Engineer: A phenylalanine on one of the target's strands lies against the very last residue of our minibinder. The target is a Dabb family protein from Bacteroidales.

Target sequence: MIRHIVMFKLMRSGNEESLEETKMEVKNRLEALLSLISVIRSMEVGINVVKSERAFDVALVSTFDSLEDLETYRVHPDHQKVVSYIATVKDQSAAVDFEF

Starting binder: SREAAEVAAELFISAFKAIVRALLKESGLSEEAKAEARRKLEEIARDLERAGPEPANREEAREVFRGLLFEAFGVSGGEAERAMDETYADMQTV

The predicted pose of the binder on its target:
Amino acid sequence: MIRHIVMFKLMRSGNEESLEETKMEVKNRLEALLSLISVIRSMEVGINVVKSERAFDVALVSTFDSLEDLETYRVHPDHQKVVSYIATVKDQSAAVDFEF
Amino acid sequence: SREAAEVAAELFISAFKAIVRALLKESGLSEEAKAEARRKLEEIARDLERAGPEPANREEAREVFRGLLFEAFGVSGGEAERAMDETYADMQTV
């Protein structure tokens, strides 16, 4: 199986309330993929609750049966819509994909 | 298909916005110049949404971005190529 983990740091637009709204929007759009993309075996999305200089804002933890299924997810039109949205709010991200 | 074309069009515009924002973040421009560049970016994005090109693939999209970056923002060469490469890789990390 494949574990797909991504952490997102979102742009600081200067308004705390809009940043929290953006974190929730990212979470909601990602979570919606679970019902739209059948190859996702599991998906959890969390918003960071511990402030630190090194902290990211949102984390995605997901599971796929294979690298082939991960590629099916990557190219899926619904995933690409989320890619398009996140590109407008993301400062940076980091990922790891591992076998287990 | 018509759905795939719509997704590609949305991704194309989002990619251009992300490229320009990355360039502005790394620039030495004043905050006033950055604000003007962001307003210009919003104008271009609206025009692309309304009547923009529909590139068939990533290479065609890059050629359009090259033209827009140069004509609208004076960015070309290695700086433009690096911004496009890095932004695309970052965008797909989801």
């Amino acid at each position: 199986m494949i574990r797909h983990i991504v952490m997102f740091k979102l742009m600081r637009s200067g308004n705390e309330e809009s940043l929290e709204e953006t974190k929730m929007e990212v979470k909601n759009r990602l979570e919606a993929l679970l019902s739209l993309i059948s190859v996702i075996r599991s998906m959890e999305v969390g918003i960071n609750v511990v402030k630190s200089e090194r902290a990211f804002d949102v984390a995605l933890v997901s599971t796929f049966d294979s690298l082939e299924d991960l590629e099916t997810y990557r190219v899926h039109p619904d995933h690409q819509k989320v890619v398009s949205y996140i590109a407008t709010v993301k400062d940076q991200s980091a990922a790891v994909d591992f076998e287990f | 298909s018509r759905e795939a074309a719509e997704v590609a069009a949305e991704l194309f515009i989002s990619a251009f916005k992300a490229i320009v924002r990355a360039l502005l973040k790394e620039s030495g421009l004043s905050e006033e110049a950055k604000a003007e560049a962001r307003r210009k970016l919003e104008e271009i994005a609206r025009d692309l949404e309304r009547a923009g090109p529909e590139p068939a693939n990533r290479e065609e999209a890059r050629e359009v971005f090259r033209g827009l970056l140069f004509e609208a923002f004076g960015v070309s060469g290695g700086e433009a190529e690096r911004a496009m490469d890095e932004t695309y890789a970052d965008m797909q990390t989801v």

Analyst: That is the target's Phe8. The binder's first helix also lies along the target helix carrying Gln80 and Ser84. Every structure here is predicted, and every verdict on binding is computed from those structures, not measured.

Engineer: Take E54A+M91Q. Binder Glu54 has no steady contact, and Met91 packs on target Ala87. Is this mutant predicted to bind more tightly?

Analyst: No, predicted binding is weaker, and no reliable pose emerges. Polar glutamine may suit that greasy contact poorly, but the mutations can't be separated.

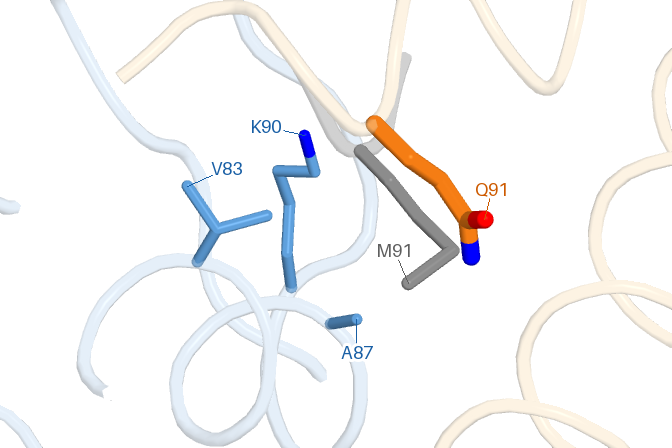
M91Q beside target Val83, Ala87 and Lys90, with the old side chain gray, the new one orange and target residues blue. These views use one predicted model apiece and draw its polar contacts as dashes; the text follows the consensus of the predictions, so the two can differ.

Engineer: In S14G+R21H+P55E, Ser14 packs on target Ser84, Arg21 grazes target Thr88, and Pro55 has no stable contact. Is binding impaired?

Analyst: Not at all; it's predicted to be enhanced, so this becomes the incumbent, the design we build on. His21 packs on target Met11, binder Lys17 gains target Thr88, Gly14 only brushes the target helix, and Glu55 holds nothing. The new packing may help, though no mutation earns sole credit.

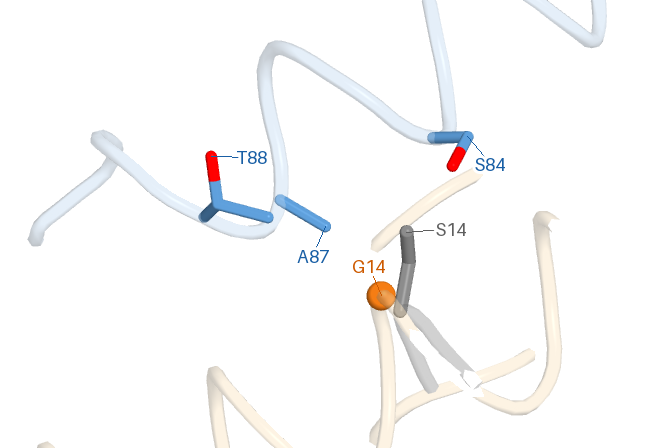
S14G beside target Ser84, Ala87 and Thr88.

Engineer: Binder Thr93 skims the target's strands around Val6 and Ala95. Suppose T93I were present. Would we have a poorer binder?

Analyst: Yes, a poorer one in the model. Isoleucine touches just as lightly, while binder Glu3 and Val7 lose target Pro77. The local contacts don't explain that distant loss.

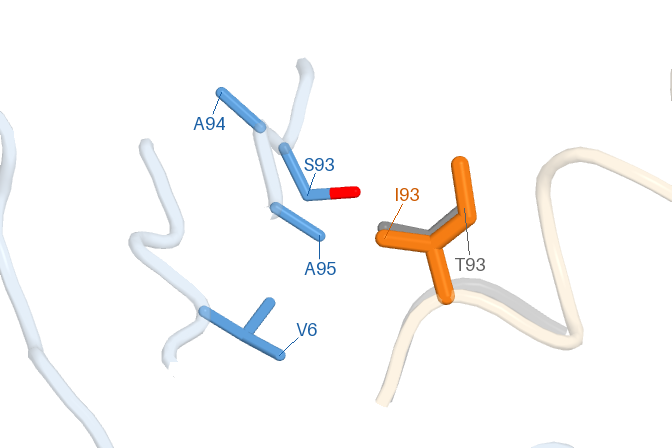
T93I beside target Val6, Ser93, Ala94 and Ala95.

Engineer: Binder Ala18 just reaches target Ala87. Where does A18M stand against the incumbent?

Analyst: Behind it, by prediction. Methionine packs on target Ala87 and Lys90, and binder Glu3 and Glu10 gain polar contacts, but binder Asp90 loses its salt bridge to Lys90 and the Pro77 packing goes. The bulk probably shifts the helix.

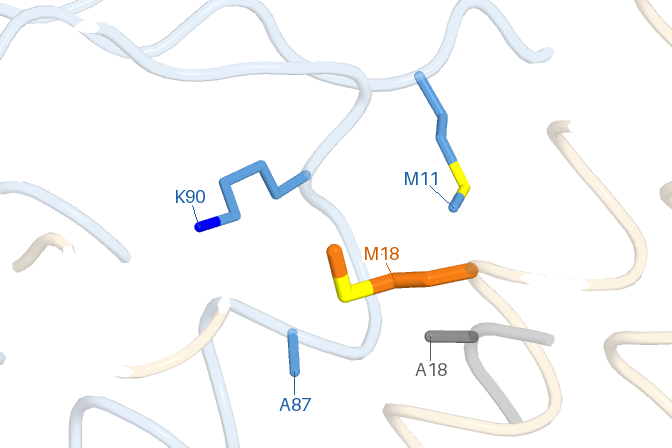
A18M beside target Met11, Ala87 and Lys90.

Engineer: Asp90 holds target Lys90 by a salt bridge and a backbone hydrogen bond, and Met91 packs on target Val83 and Ala87. Does D90N+M91Q bind more tightly?

Analyst: No, binding is predicted to weaken. Neutral Asn90 hardly meets the lysine, Gln91 keeps only Ala87, and the Pro77 packing disappears. Lost charge, lost hydrophobic contact or both could be responsible.

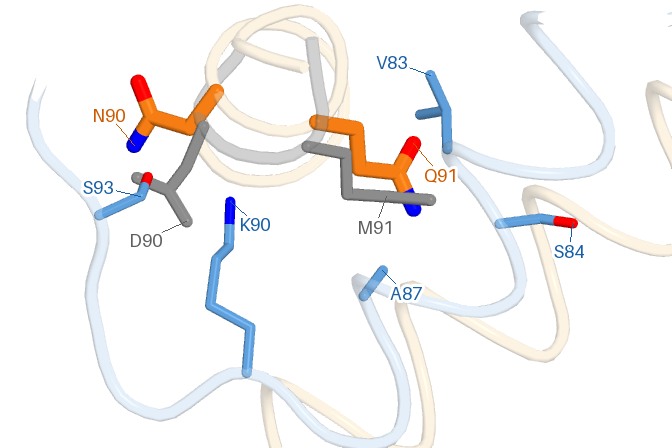
D90N and M91Q beside target Val83, Ala87 and Lys90.

Engineer: D90W+Q92S replaces that aspartate along with Gln92, which hydrogen-bonds to target Arg74 and Gln80. Does binding suffer?

Analyst: Yes, severely in the prediction, with no trustworthy pose. Tryptophan can't form the salt bridge, and serine is probably too short to reach glutamine's partners.

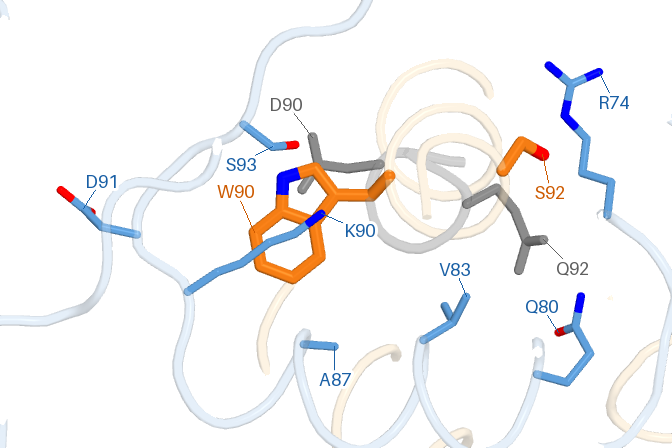
D90W and Q92S beside target Arg74, Gln80 and Lys90.

Engineer: Binder Leu11 packs on target Val83 and Ser84, Lys25 pairs with target Asp91, and Met91 covers Val83 and Ala87. Would L11V+K25L+M91L make a poorer binder?

Analyst: Yes, a far poorer one is expected, and its placement is uncertain. A charge pair is removed while both side chains on Val83 are reshaped, so the blame can't be assigned.

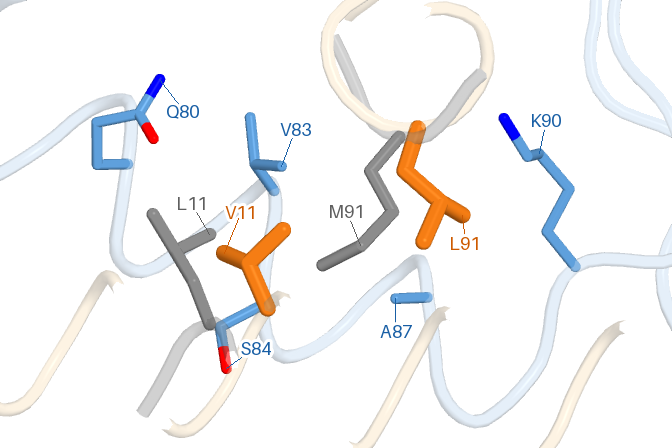
L11V and M91L beside target Val83, Ser84 and Ala87.

Engineer: Binder Phe12 has no lasting target contact. Where does F12L stand?

Analyst: Ahead in predicted binding, and it becomes the incumbent. Leucine doesn't engage the target either, so contacts offer no explanation. An effect on the binder's own packing is possible.

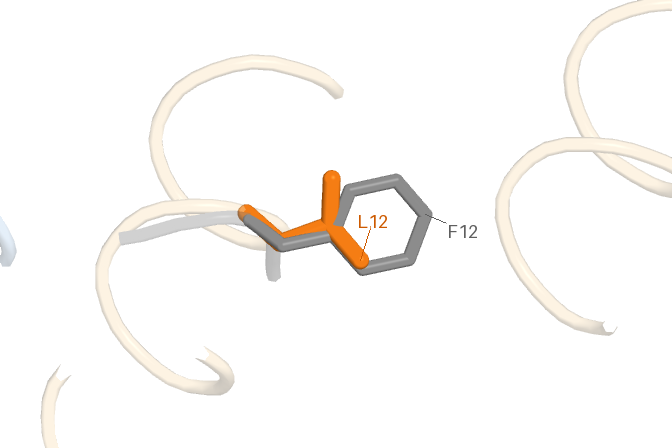
F12L, with no target residue close enough to draw.

Engineer: In E3M+E10D+D90V, Glu3 brushes target Pro77 and Lys81, Glu10 brushes Lys81 and Ser84, and Asp90 holds Lys90. Is binding tighter?

Analyst: No, it's predicted to be much weaker, without a dependable pose. Two acids near target lysines become hydrophobic, which plausibly costs electrostatic attraction.

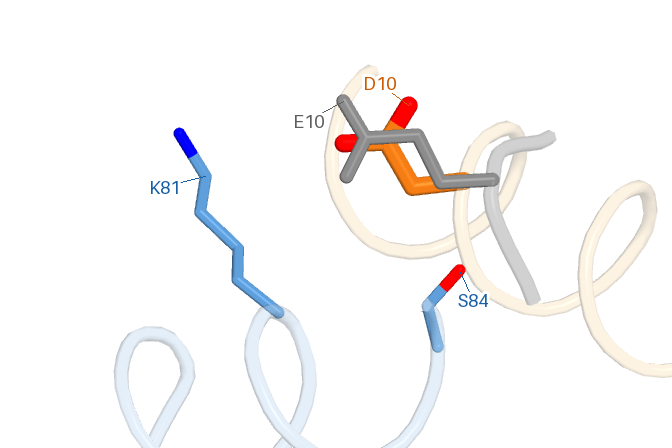
E10D beside target Lys81 and Ser84.

Engineer: E3K+E10D+V94A changes the same lightly touching glutamates, plus Val94. That valine packs on target Phe8, His79, Val83 and Ile86, and its backbone bonds to His4 and His79. Is binding impaired?

Analyst: No, it's preserved in the model, and the incumbent stays. Ala94 packs only on Phe8 but keeps the backbone bonds and adds one to target Tyr73. Lys3 and Asp10 touch lightly, and Asp90 loses its backbone bond. With E10D tolerated here, the previous failure more likely involves E3M or D90V.

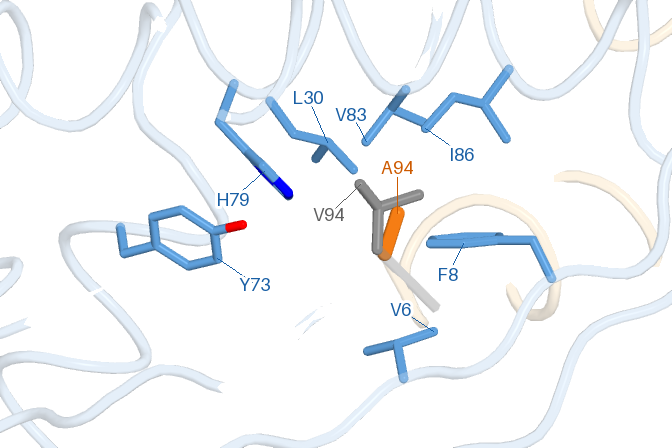
V94A beside target Phe8, Tyr73, His79, Val83 and Ile86.

Engineer: Suppose L11F alone replaced the leucine on target Val83 and Ser84. A poorer binder?

Analyst: Yes, far poorer by prediction, with no convincing pose. A rigid aromatic ring is probably too large where the two helices meet.

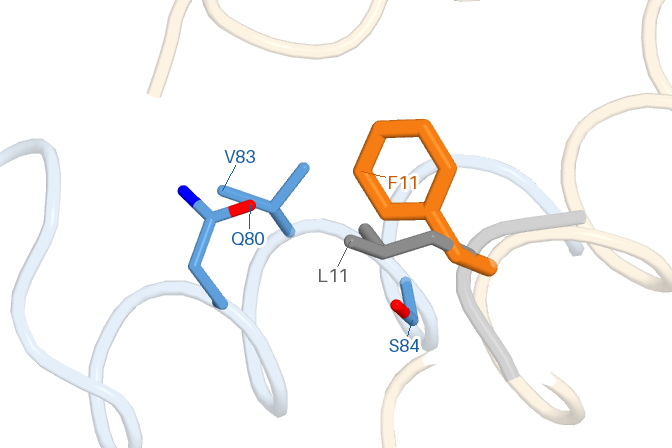
L11F beside target Gln80, Val83 and Ser84.

Engineer: K25T+V94W alters the partner of target Asp91 and the valine against Phe8. Where does it stand?

Analyst: Level with the incumbent in the model, so it isn't kept. Thr25 loses the salt bridge. Trp94 keeps the backbone bonds and reaches target Ala87, Lys90 and Ser93, while binder residues 90 to 92 trade away some contacts. Gains and losses may cancel.

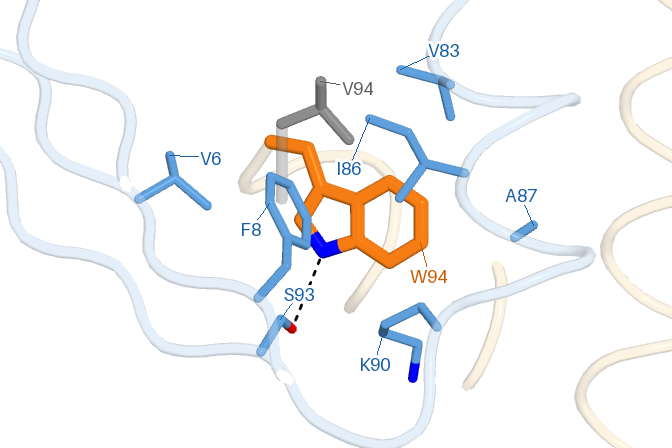
V94W beside target Phe8, Val83, Ile86, Ala87, Lys90 and Ser93.

Engineer: Glu10 grazes target Lys81 and Ser84, while His21 packs on target Met11 and hydrogen-bonds to Asp91. Does E10R+H21M bind more tightly?

Analyst: No, predicted binding is far weaker. Arg10 packs on Ser84, but Met21 has no steady contact and binder Lys17 loses Thr88. Losing histidine's interactions could matter, as could placing a positive charge near Lys81.

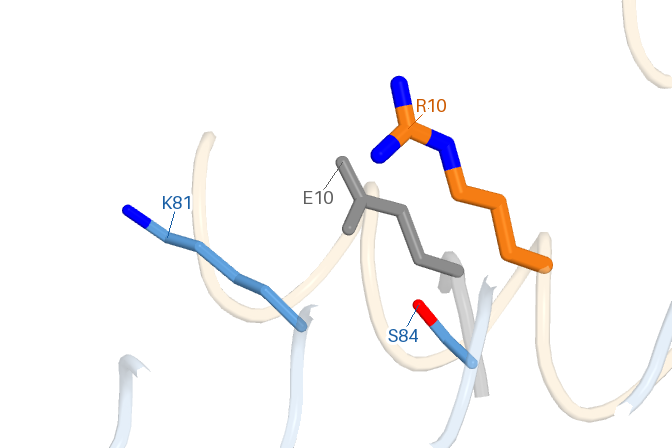
E10R beside target Lys81 and Ser84.

Engineer: Back to Thr93, resting lightly on the target's strands. Is binding impaired by T93N?

Analyst: No, it's predicted to hold level, and we keep threonine. Asn93 packs on target Ala95. Since isoleucine fared worse, this spot may prefer a modest polar side chain.

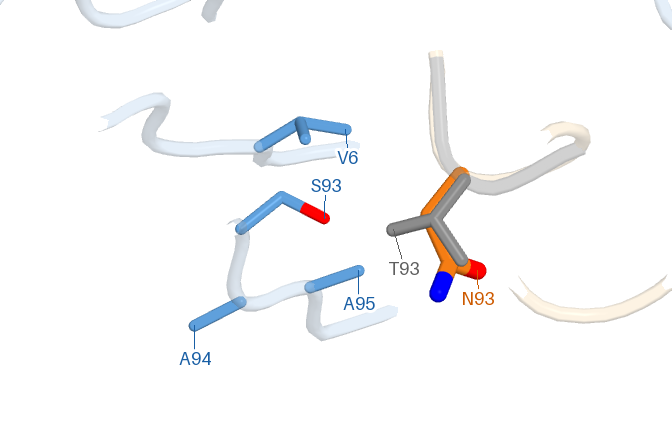
T93N beside target Val6, Ser93, Ala94 and Ala95.

Engineer: Suppose A18G trimmed the alanine next to target Ala87. Would that be a poorer binder?

Analyst: Yes, the model makes it poorer. Glycine still skims Ala87, and binder Glu10 gains a hydrogen bond to Ser84. Alanine may be the compromise, steadying the helix better than glycine without methionine's bulk.

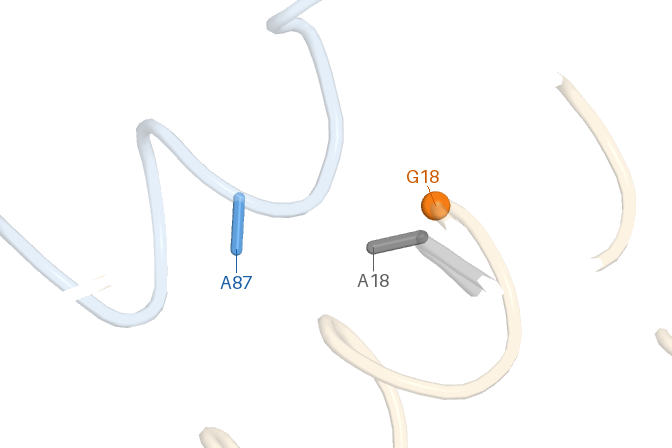
A18G beside target Ala87.

Engineer: Where does V94A stand by itself, given valine's packing on target Phe8, His79, Val83 and Ile86?

Analyst: Behind the incumbent in predicted binding. The backbone bonds survive, but only the Phe8 packing remains, suggesting that filling this pocket matters. The accompanying mutations may have masked that cost earlier.

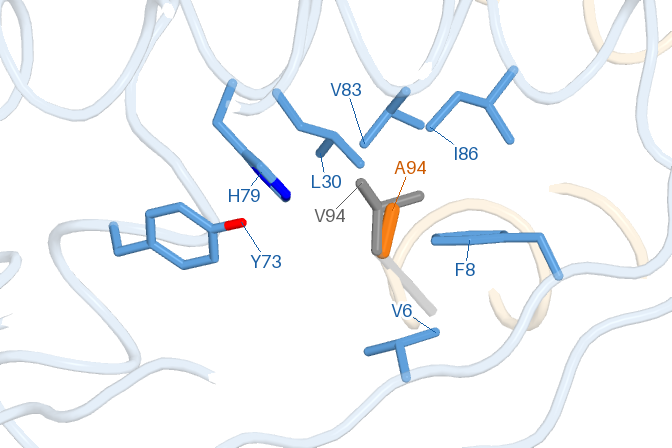
V94A beside target Phe8, His79, Val83 and Ile86.

Engineer: In E10M+A22R, Glu10 lightly touches target Lys81 and Ser84, and Ala22 has no regular contact. Is binding tighter?

Analyst: Yes, it's predicted to be much tighter, giving a new incumbent. Met10 packs on Lys81, presumably along the lysine's hydrocarbon stem. Arg22 makes no steady contact, but an indirect contribution can't be excluded.

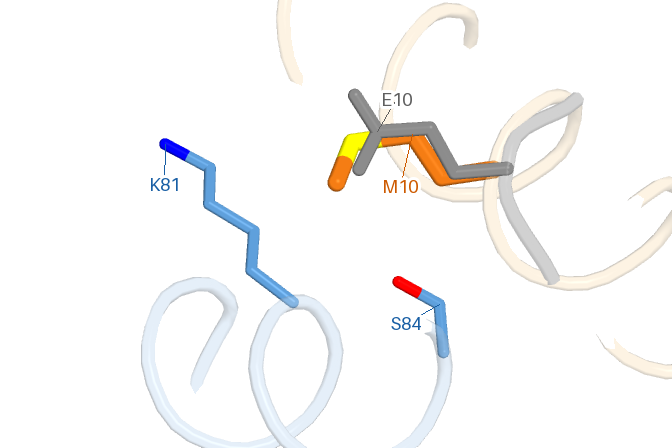
E10M beside target Lys81 and Ser84.

Engineer: Which design is best overall?

Analyst: That one, carrying E10M+F12L+S14G+R21H+A22R+P55E. It has a confidently modelled interface and is predicted to bind far better than the start.

Final binder: SREAAEVAAMLLIGAFKAIVHRLLKESGLSEEAKAEARRKLEEIARDLERAGPEEANREEAREVFRGLLFEAFGVSGGEAERAMDETYADMQTV

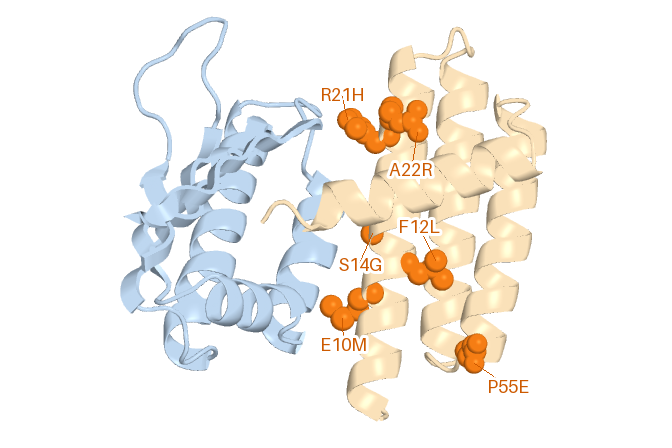
The whole final complex, with the target pale blue, the binder pale orange and side chains that differ from the start as orange spheres.

Engineer: So what does this target want from a binder?

Analyst: The predictions favor a tail that anchors its backbone on target His4, Tyr73 and His79, with a hydrophobic residue such as Val94 filling the pocket at Phe8. Nearby, they favor acidic Asp90 for target Lys90, hydrophobic Met91 on Val83 and Ala87, and Gln92 bonding to Arg74 and Gln80, though these changed only in combinations.

On the binder's first helix, they favor Leu11 against target Val83 and Ser84, and small Ala18 by Ala87. The best model also has binder Val7 and Met10 packing on target Lys81, Lys17 on Thr88, and His21 bridging Met11 and Asp91. The salt bridge from binder Lys25 looks more negotiable.

In the binder, they argue against phenylalanine at 11, methionine or glycine at 18, isoleucine at 93 and alanine alone at 94. Every mutant that removes the acid at 90 also falls behind in predicted binding.